# Substitutions in a minibinder against a Salinicola DUF1654 protein

A tryptophan in a loop marks the site on this target, a DUF1654 domain-containing protein from Salinicola. The starting binder, a helical chain of 72 residues, lay against it and the neighboring helices. Every structure and outcome here was computed, and none was measured.

Target sequence: MAKPRKPSSYELLAERVRHQITGANNRGATHVRLERFDTESPADWDRLLEEFETVDYVTVTRTADGEALVSWNPVEAEASM

Starting binder: SMSAKEKIKRMQELADRLLEDPELSEEEEEAIEREAEELFESIVEEEEDPEEELKAAFAINIIRYLRRRRRA

Co-folded model of the target and the binder:
């Protein structure tokens, strides 16, 4: 299905991040470092990262304002409990 | 038909099996991966909510990683 003609700012952020996560996994990685662009809302960013924290085996480490390390490695996530 | 949330929950159950069950046969692992890929494709094709698509991307990444790890 084609995307809506005018996606929201949140939708654009989520899609950009999804591409990074998918690309990292295609390269064999289980983590990716994300940065929020200046054009992107801090509120959208926080909302998105909070949603990630609800997903099993996904960990989010906020490393700086507008930076985060996101991991989907269930072995490491389980070990760091 | 299943909602995207229900499909993601099913994918998480499949990931749990790959993570927790060392007794799975190769045939069972292949079936798990096939079901997970079908659920993922369905979400991508049918779901407009970017949060659900992103959660599905995590779920399929986890399953693909666990499959690679078991077959390495």
């Amino acid at each position: 299905m084609a995307k809506p003609r005018k996606p929201s700012s949140y939708e654009l952020l989520a899609e950009r991040v999804r591409h990074q996560i998918t690309g990292a996994n295609n390269r064999g990685a289980t983590h990716v470092r994300l940065e929020r662009f200046d054009t992107e809302s801090p509120a959208d960013w926080d909302r998105l990262l909070e949603e990630f924290e609800t997903v099993d085996y996904v960990t989010v480490t906020r490393t700086a304002d507008g930076e985060a390390l996101v991991s989907w490695n269930p072995v490491e996530a389980e070990a760091s409990m | 038909s299943m909602s995207a949330k229900e499909k993601i929950k099913r994918m998480q159950e499949l990931a749990d099996r790959l993570l927790e069950d060392p007794e799975l046969s190769e045939e069972e692992e292949e079936a798990i991966e096939r079901e997970a890929e079908e659920l993922f494709e369905s979400i991508v094709e049918e779901e407009e909510d970017p949060e659900e698509e992103l959660k599905a991307a995590f779920a399929i990444n986890i399953i693909r990683y666990l499959r690679r790890r078991r077959r390495a």

Each design was built on and compared with the reference, the best binder up to that point.

## E to D at position 53

Binder E53, in helix 3, formed a salt bridge with target R18. With D there, the binder was predicted to match the reference. The shorter acid only grazed R18, suggesting that the bridge contributed little.

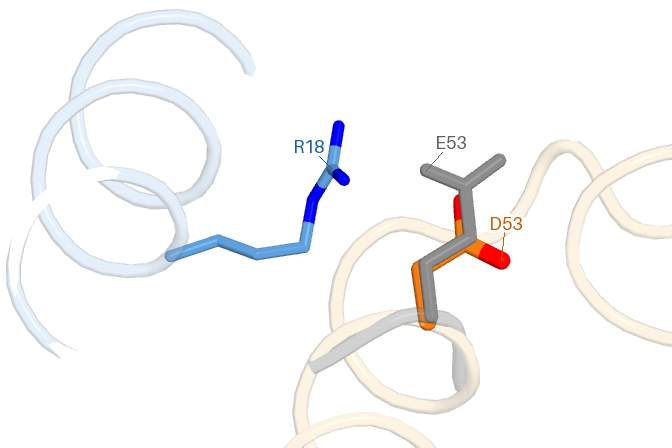
E to D at position 53 near target R18, with the old side chain gray, the new one orange and target residues blue. Here and below, any dashes link polar atoms that lie close in one sampled model; the description keeps to bonds found in a majority of the models.

## N to P at position 61

Binder N61, in helix 3, hydrogen-bonded to target N25 and the I21 backbone, and touched W72. With P, the modelled interface was far less stable. Proline still met N25 and W72 but lost the hydrogen bonds. It probably distorted the helix, as binder I62 and R69 also lost contacts.

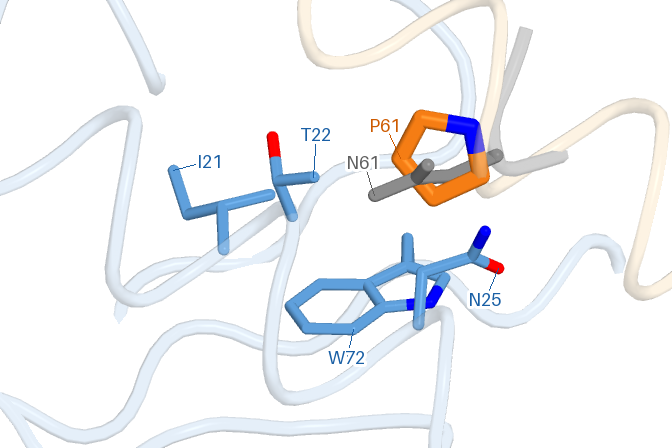
N to P at position 61, with target I21, T22, N25 and W72.

## E to Y at position 51

Binder E51, early in helix 3, hydrogen-bonded to target Y10 and paired with target R47, but sat near the target's own E51. Y was expected to leave binding weaker. The ring lay against target Y10, R47, L48 and E51, perhaps too bulky to compensate for the lost polar bonds.

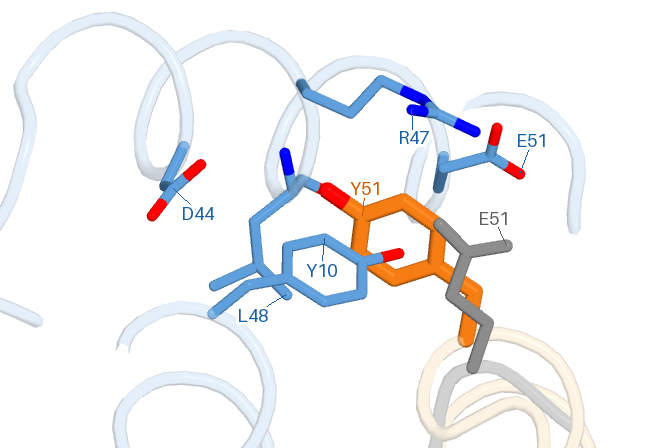
E to Y at position 51, with target Y10, R47, L48 and E51.

## E to D at position 48

Binder E48, in a loop, brushed target P4. The computed call on D was neutral. It made no lasting contact, and apparently little had been at stake.

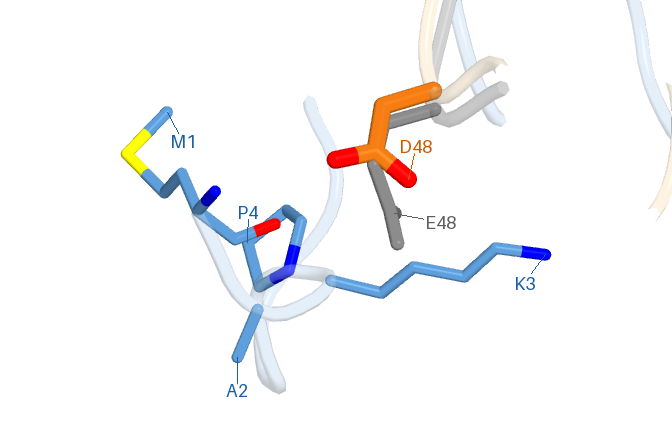
E to D at position 48, with target M1 through P4.

## E to V at position 45

Binder E45, in helix 2, had no persistent target partner. Predicted binding with V remained comparable. Valine likewise stayed clear of the target.

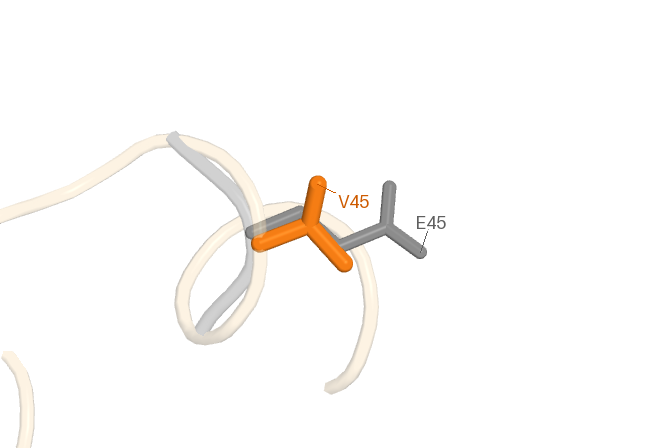
E to V at position 45, with no target residue close enough to draw.

## F to I at position 58

Binder F58, in helix 3, nestled among target I21, F52, V55, V58, V70 and W72. Carrying I, the binder fell far short of the reference in predicted binding. Isoleucine reached only F52 and V55, so its short, branched shape probably left this hydrophobic pocket underfilled.

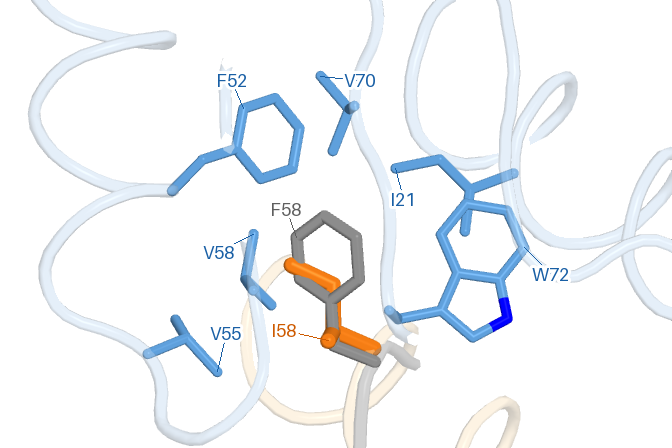
F to I at position 58, with target I21, F52, V55, V58, V70 and W72.

## I to V at position 62

Binder I62, in helix 3, rested on target Y57, W72 and P74. With V, the modelled interface was as stable as before. Valine kept those partners, so the extra carbon seemed dispensable.

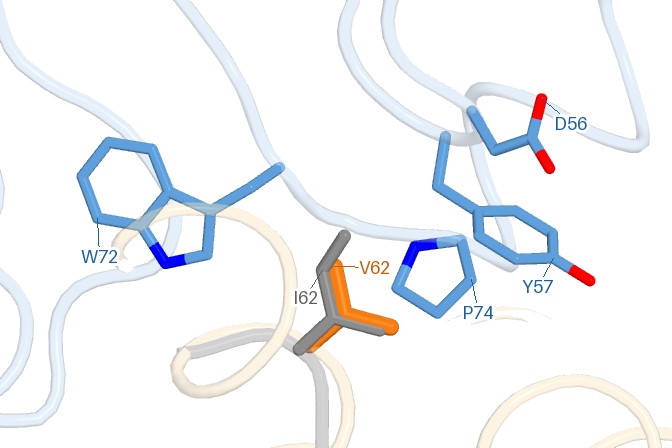
I to V at position 62, with target Y57, W72 and P74.

## F to R at position 58

Binder F58 occupied the pocket beside target F52 and W72. R was predicted to make binding much weaker. No reliable binding arrangement emerged, plausibly because burying a charge among nonpolar side chains is costly.

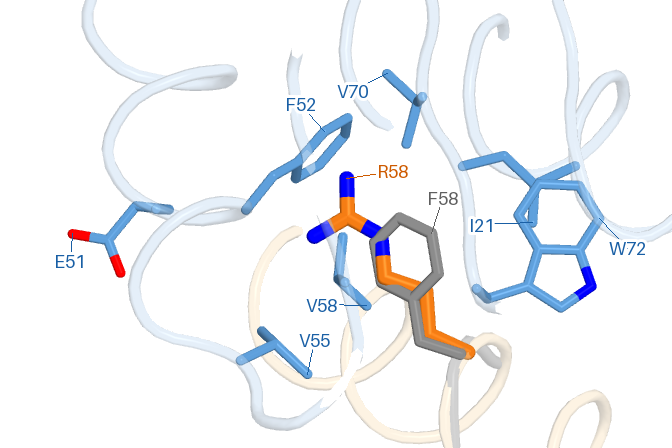
F to R at position 58, overlaid on the reference pose, with target I21, F52 and W72.

## N to F at position 61

Binder N61 held its hydrogen bonds to target I21 and N25. The computed verdict on F was strongly favorable, and this design became the reference. The ring lay along target I21, T22 and N25. Covering that helical surface was probably worth more than hydrogen bonds that water could also supply.

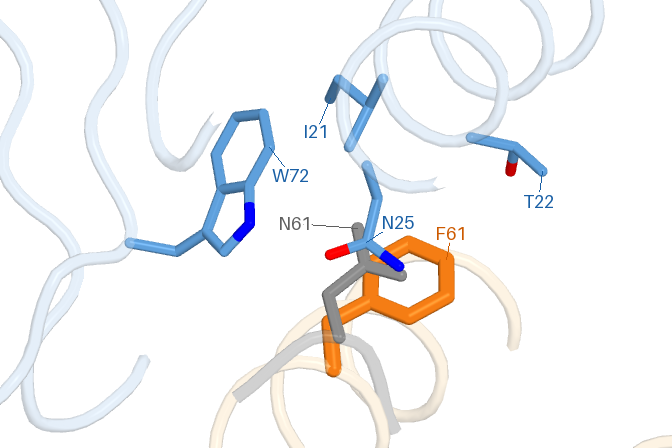
N to F at position 61, with target I21, T22, N25 and W72.

## L to F at position 19

Binder L19, in helix 1, touched target Y57 and E78. With F, predicted binding deteriorated sharply. The ring kept both and added P74, so the contacts did not explain the loss, though crowding was possible.

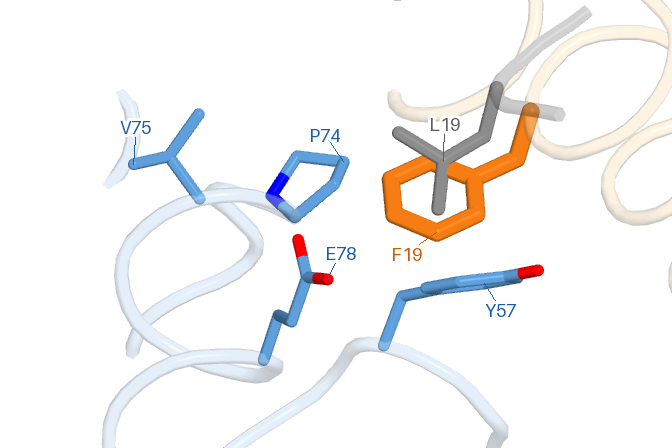
L to F at position 19, with target Y57, P74 and E78.

## Q to S at position 12

Binder Q12, in helix 1, leaned on target D56. The binder with S outperformed the reference in predicted binding and replaced it. Serine touched the same residue, leaving the cause unclear; a smaller side chain may have fitted this loop more easily.

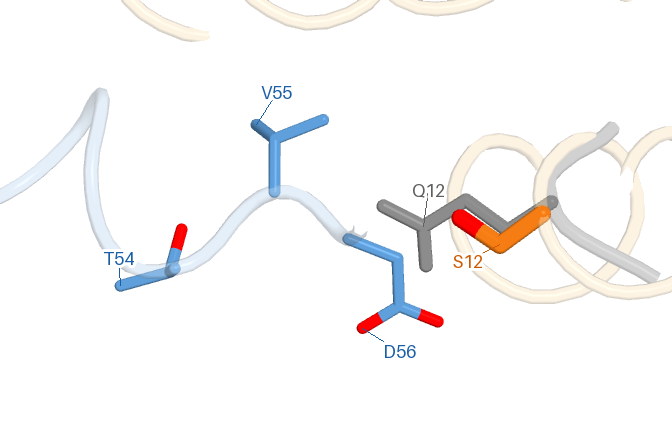
Q to S at position 12, with target T54, V55 and D56.

## E to I at position 48

In this reference, binder E48 touched target M1. With I, the modelled interface was about equally stable. Isoleucine found no regular partner, again suggesting a peripheral position.

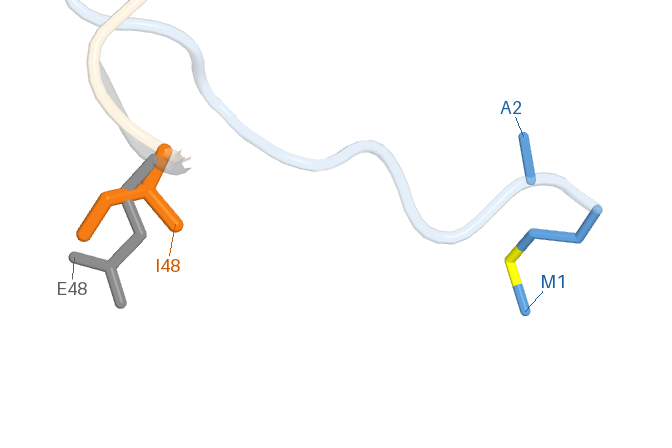
E to I at position 48, with target M1 and A2.

## A to D at position 57

Binder A57, in helix 3, had no consistent target contact by this stage. D was expected to leave binding about as tight. Both D57 and binder E53 formed salt bridges with target R18, whose benefit may have been offset by the cost of shedding water.

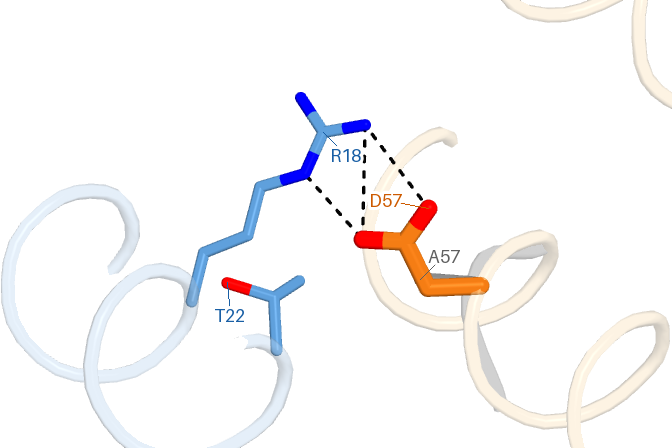
A to D at position 57, with target R18 and T22.

## E to N at position 20 and E to I at position 53

Binder E20, in helix 1, lay near the like-charged target E78, while binder E53 had no stable partner. The computed call on the pair was neutral. N20 skimmed target Y57 and E78, and I53 skimmed R18. Their separate effects were unresolved.

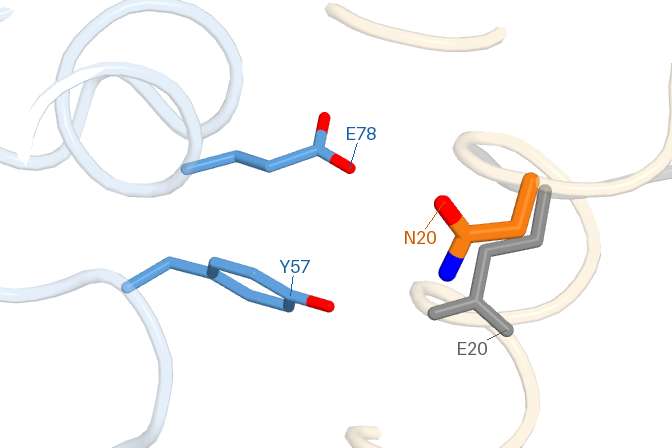
E to N at position 20, with target Y57 and E78.

## E to I at position 20

The reference still placed binder E20 near target E78. With I, predicted binding stayed comparable. Isoleucine scarcely reached E78, and the repulsion it removed was presumably mild.

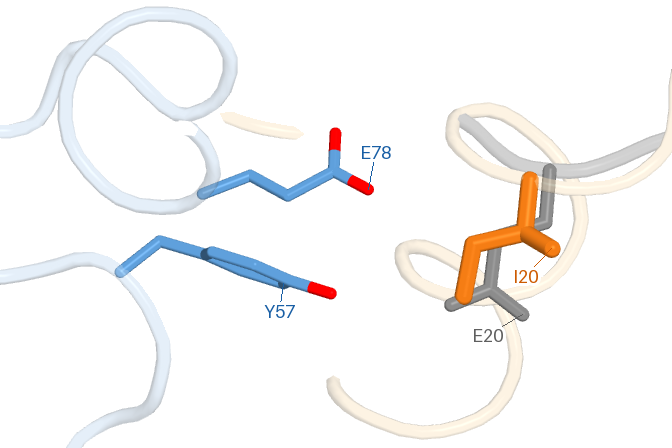
E to I at position 20, with target Y57 and E78.

## D to S at position 16 and E to S at position 51

Binder D16, in helix 1, hydrogen-bonded to target Y57 but lay near target D56. Binder E51 bonded to target Y10 and R47 beside target E51. With both serines, the binder was predicted to surpass the reference, and became the new one.

S16 kept the hydrogen bond to Y57, while S51 touched target Y10 and E51 without the earlier polar bonds. Relief of charge repulsion may have helped, but neither substitution could be credited alone. Tyrosine had also removed the charge at 51, so size may have mattered too.

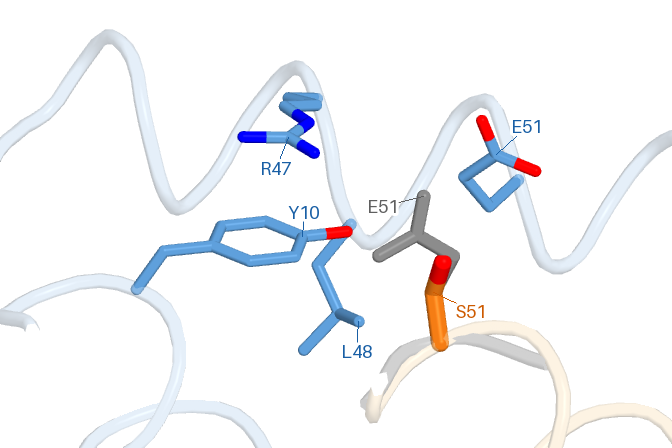
E to S at position 51, with target Y10, R47, L48 and E51.

## D to W at position 49

Binder D49, in the loop before helix 3, made no sustained target contact. With W, the modelled interface was far less stable. No trustworthy placement was found. Contacts offered no explanation, but aspartate often caps the start of a helix, which tryptophan does poorly.

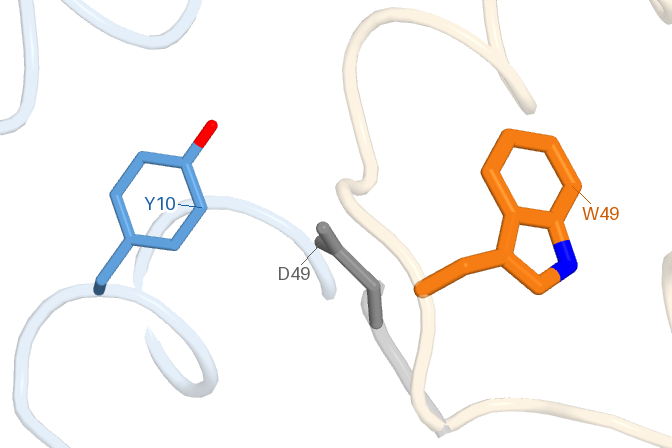
D to W at position 49, overlaid on the reference pose, with target Y10.

## F to M at position 58

Binder F58 sat against target I21, F52, V58, V70 and W72. M was expected to leave binding just as tight. It kept all but V70, and binder F61 gained contact with target W72. Long, flexible and nonpolar, methionine probably filled the pocket as isoleucine could not.

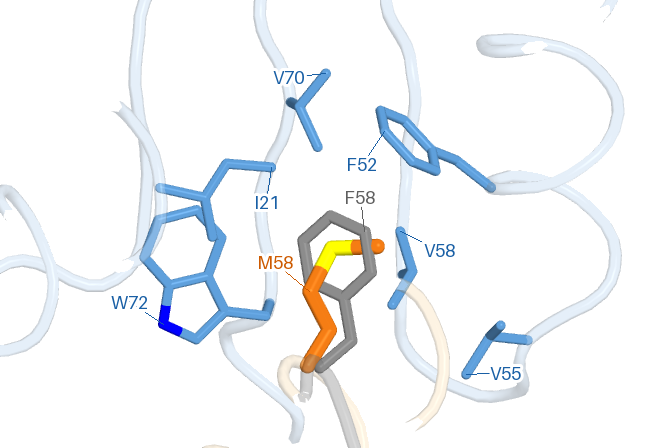
F to M at position 58, with target I21, F52, V58, V70 and W72.

## What this target wants from a binder

The best design carried Q to S at position 12, D to S at 16, E to S at 51 and N to F at 61. Its predicted binding was far better than the starting binder's, with a confidently modelled interface.

Final binder: SMSAKEKIKRMSELASRLLEDPELSEEEEEAIEREAEELFESIVEEEEDPSEELKAAFAIFIIRYLRRRRRA

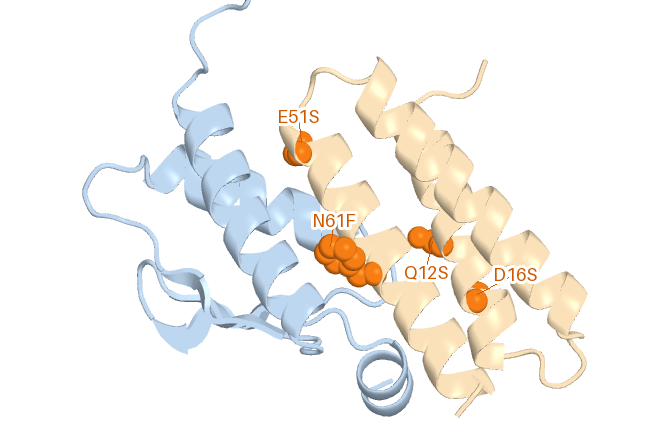
The final complex, with the target pale blue, the binder pale orange and substituted side chains as orange spheres.

The predictions favored a hydrophobic face on binder helix 3: F or M at 58 deep in the pocket beside target W72, F at 61 over target I21, T22 and N25, and I or V at 62 against target Y57, W72 and P74. Around it, they favored L at 19 and small, uncharged serines near target acids, at 12 and jointly at 16 and 51. Salt bridges to target R18 brought no evident gain, and binder positions 20, 45, 48, 53 and 57 tolerated the substitutions tried.

The predictions argued against a short branched or charged residue at 58, proline at 61, aromatic rings at 19 or 51, and tryptophan in place of D49.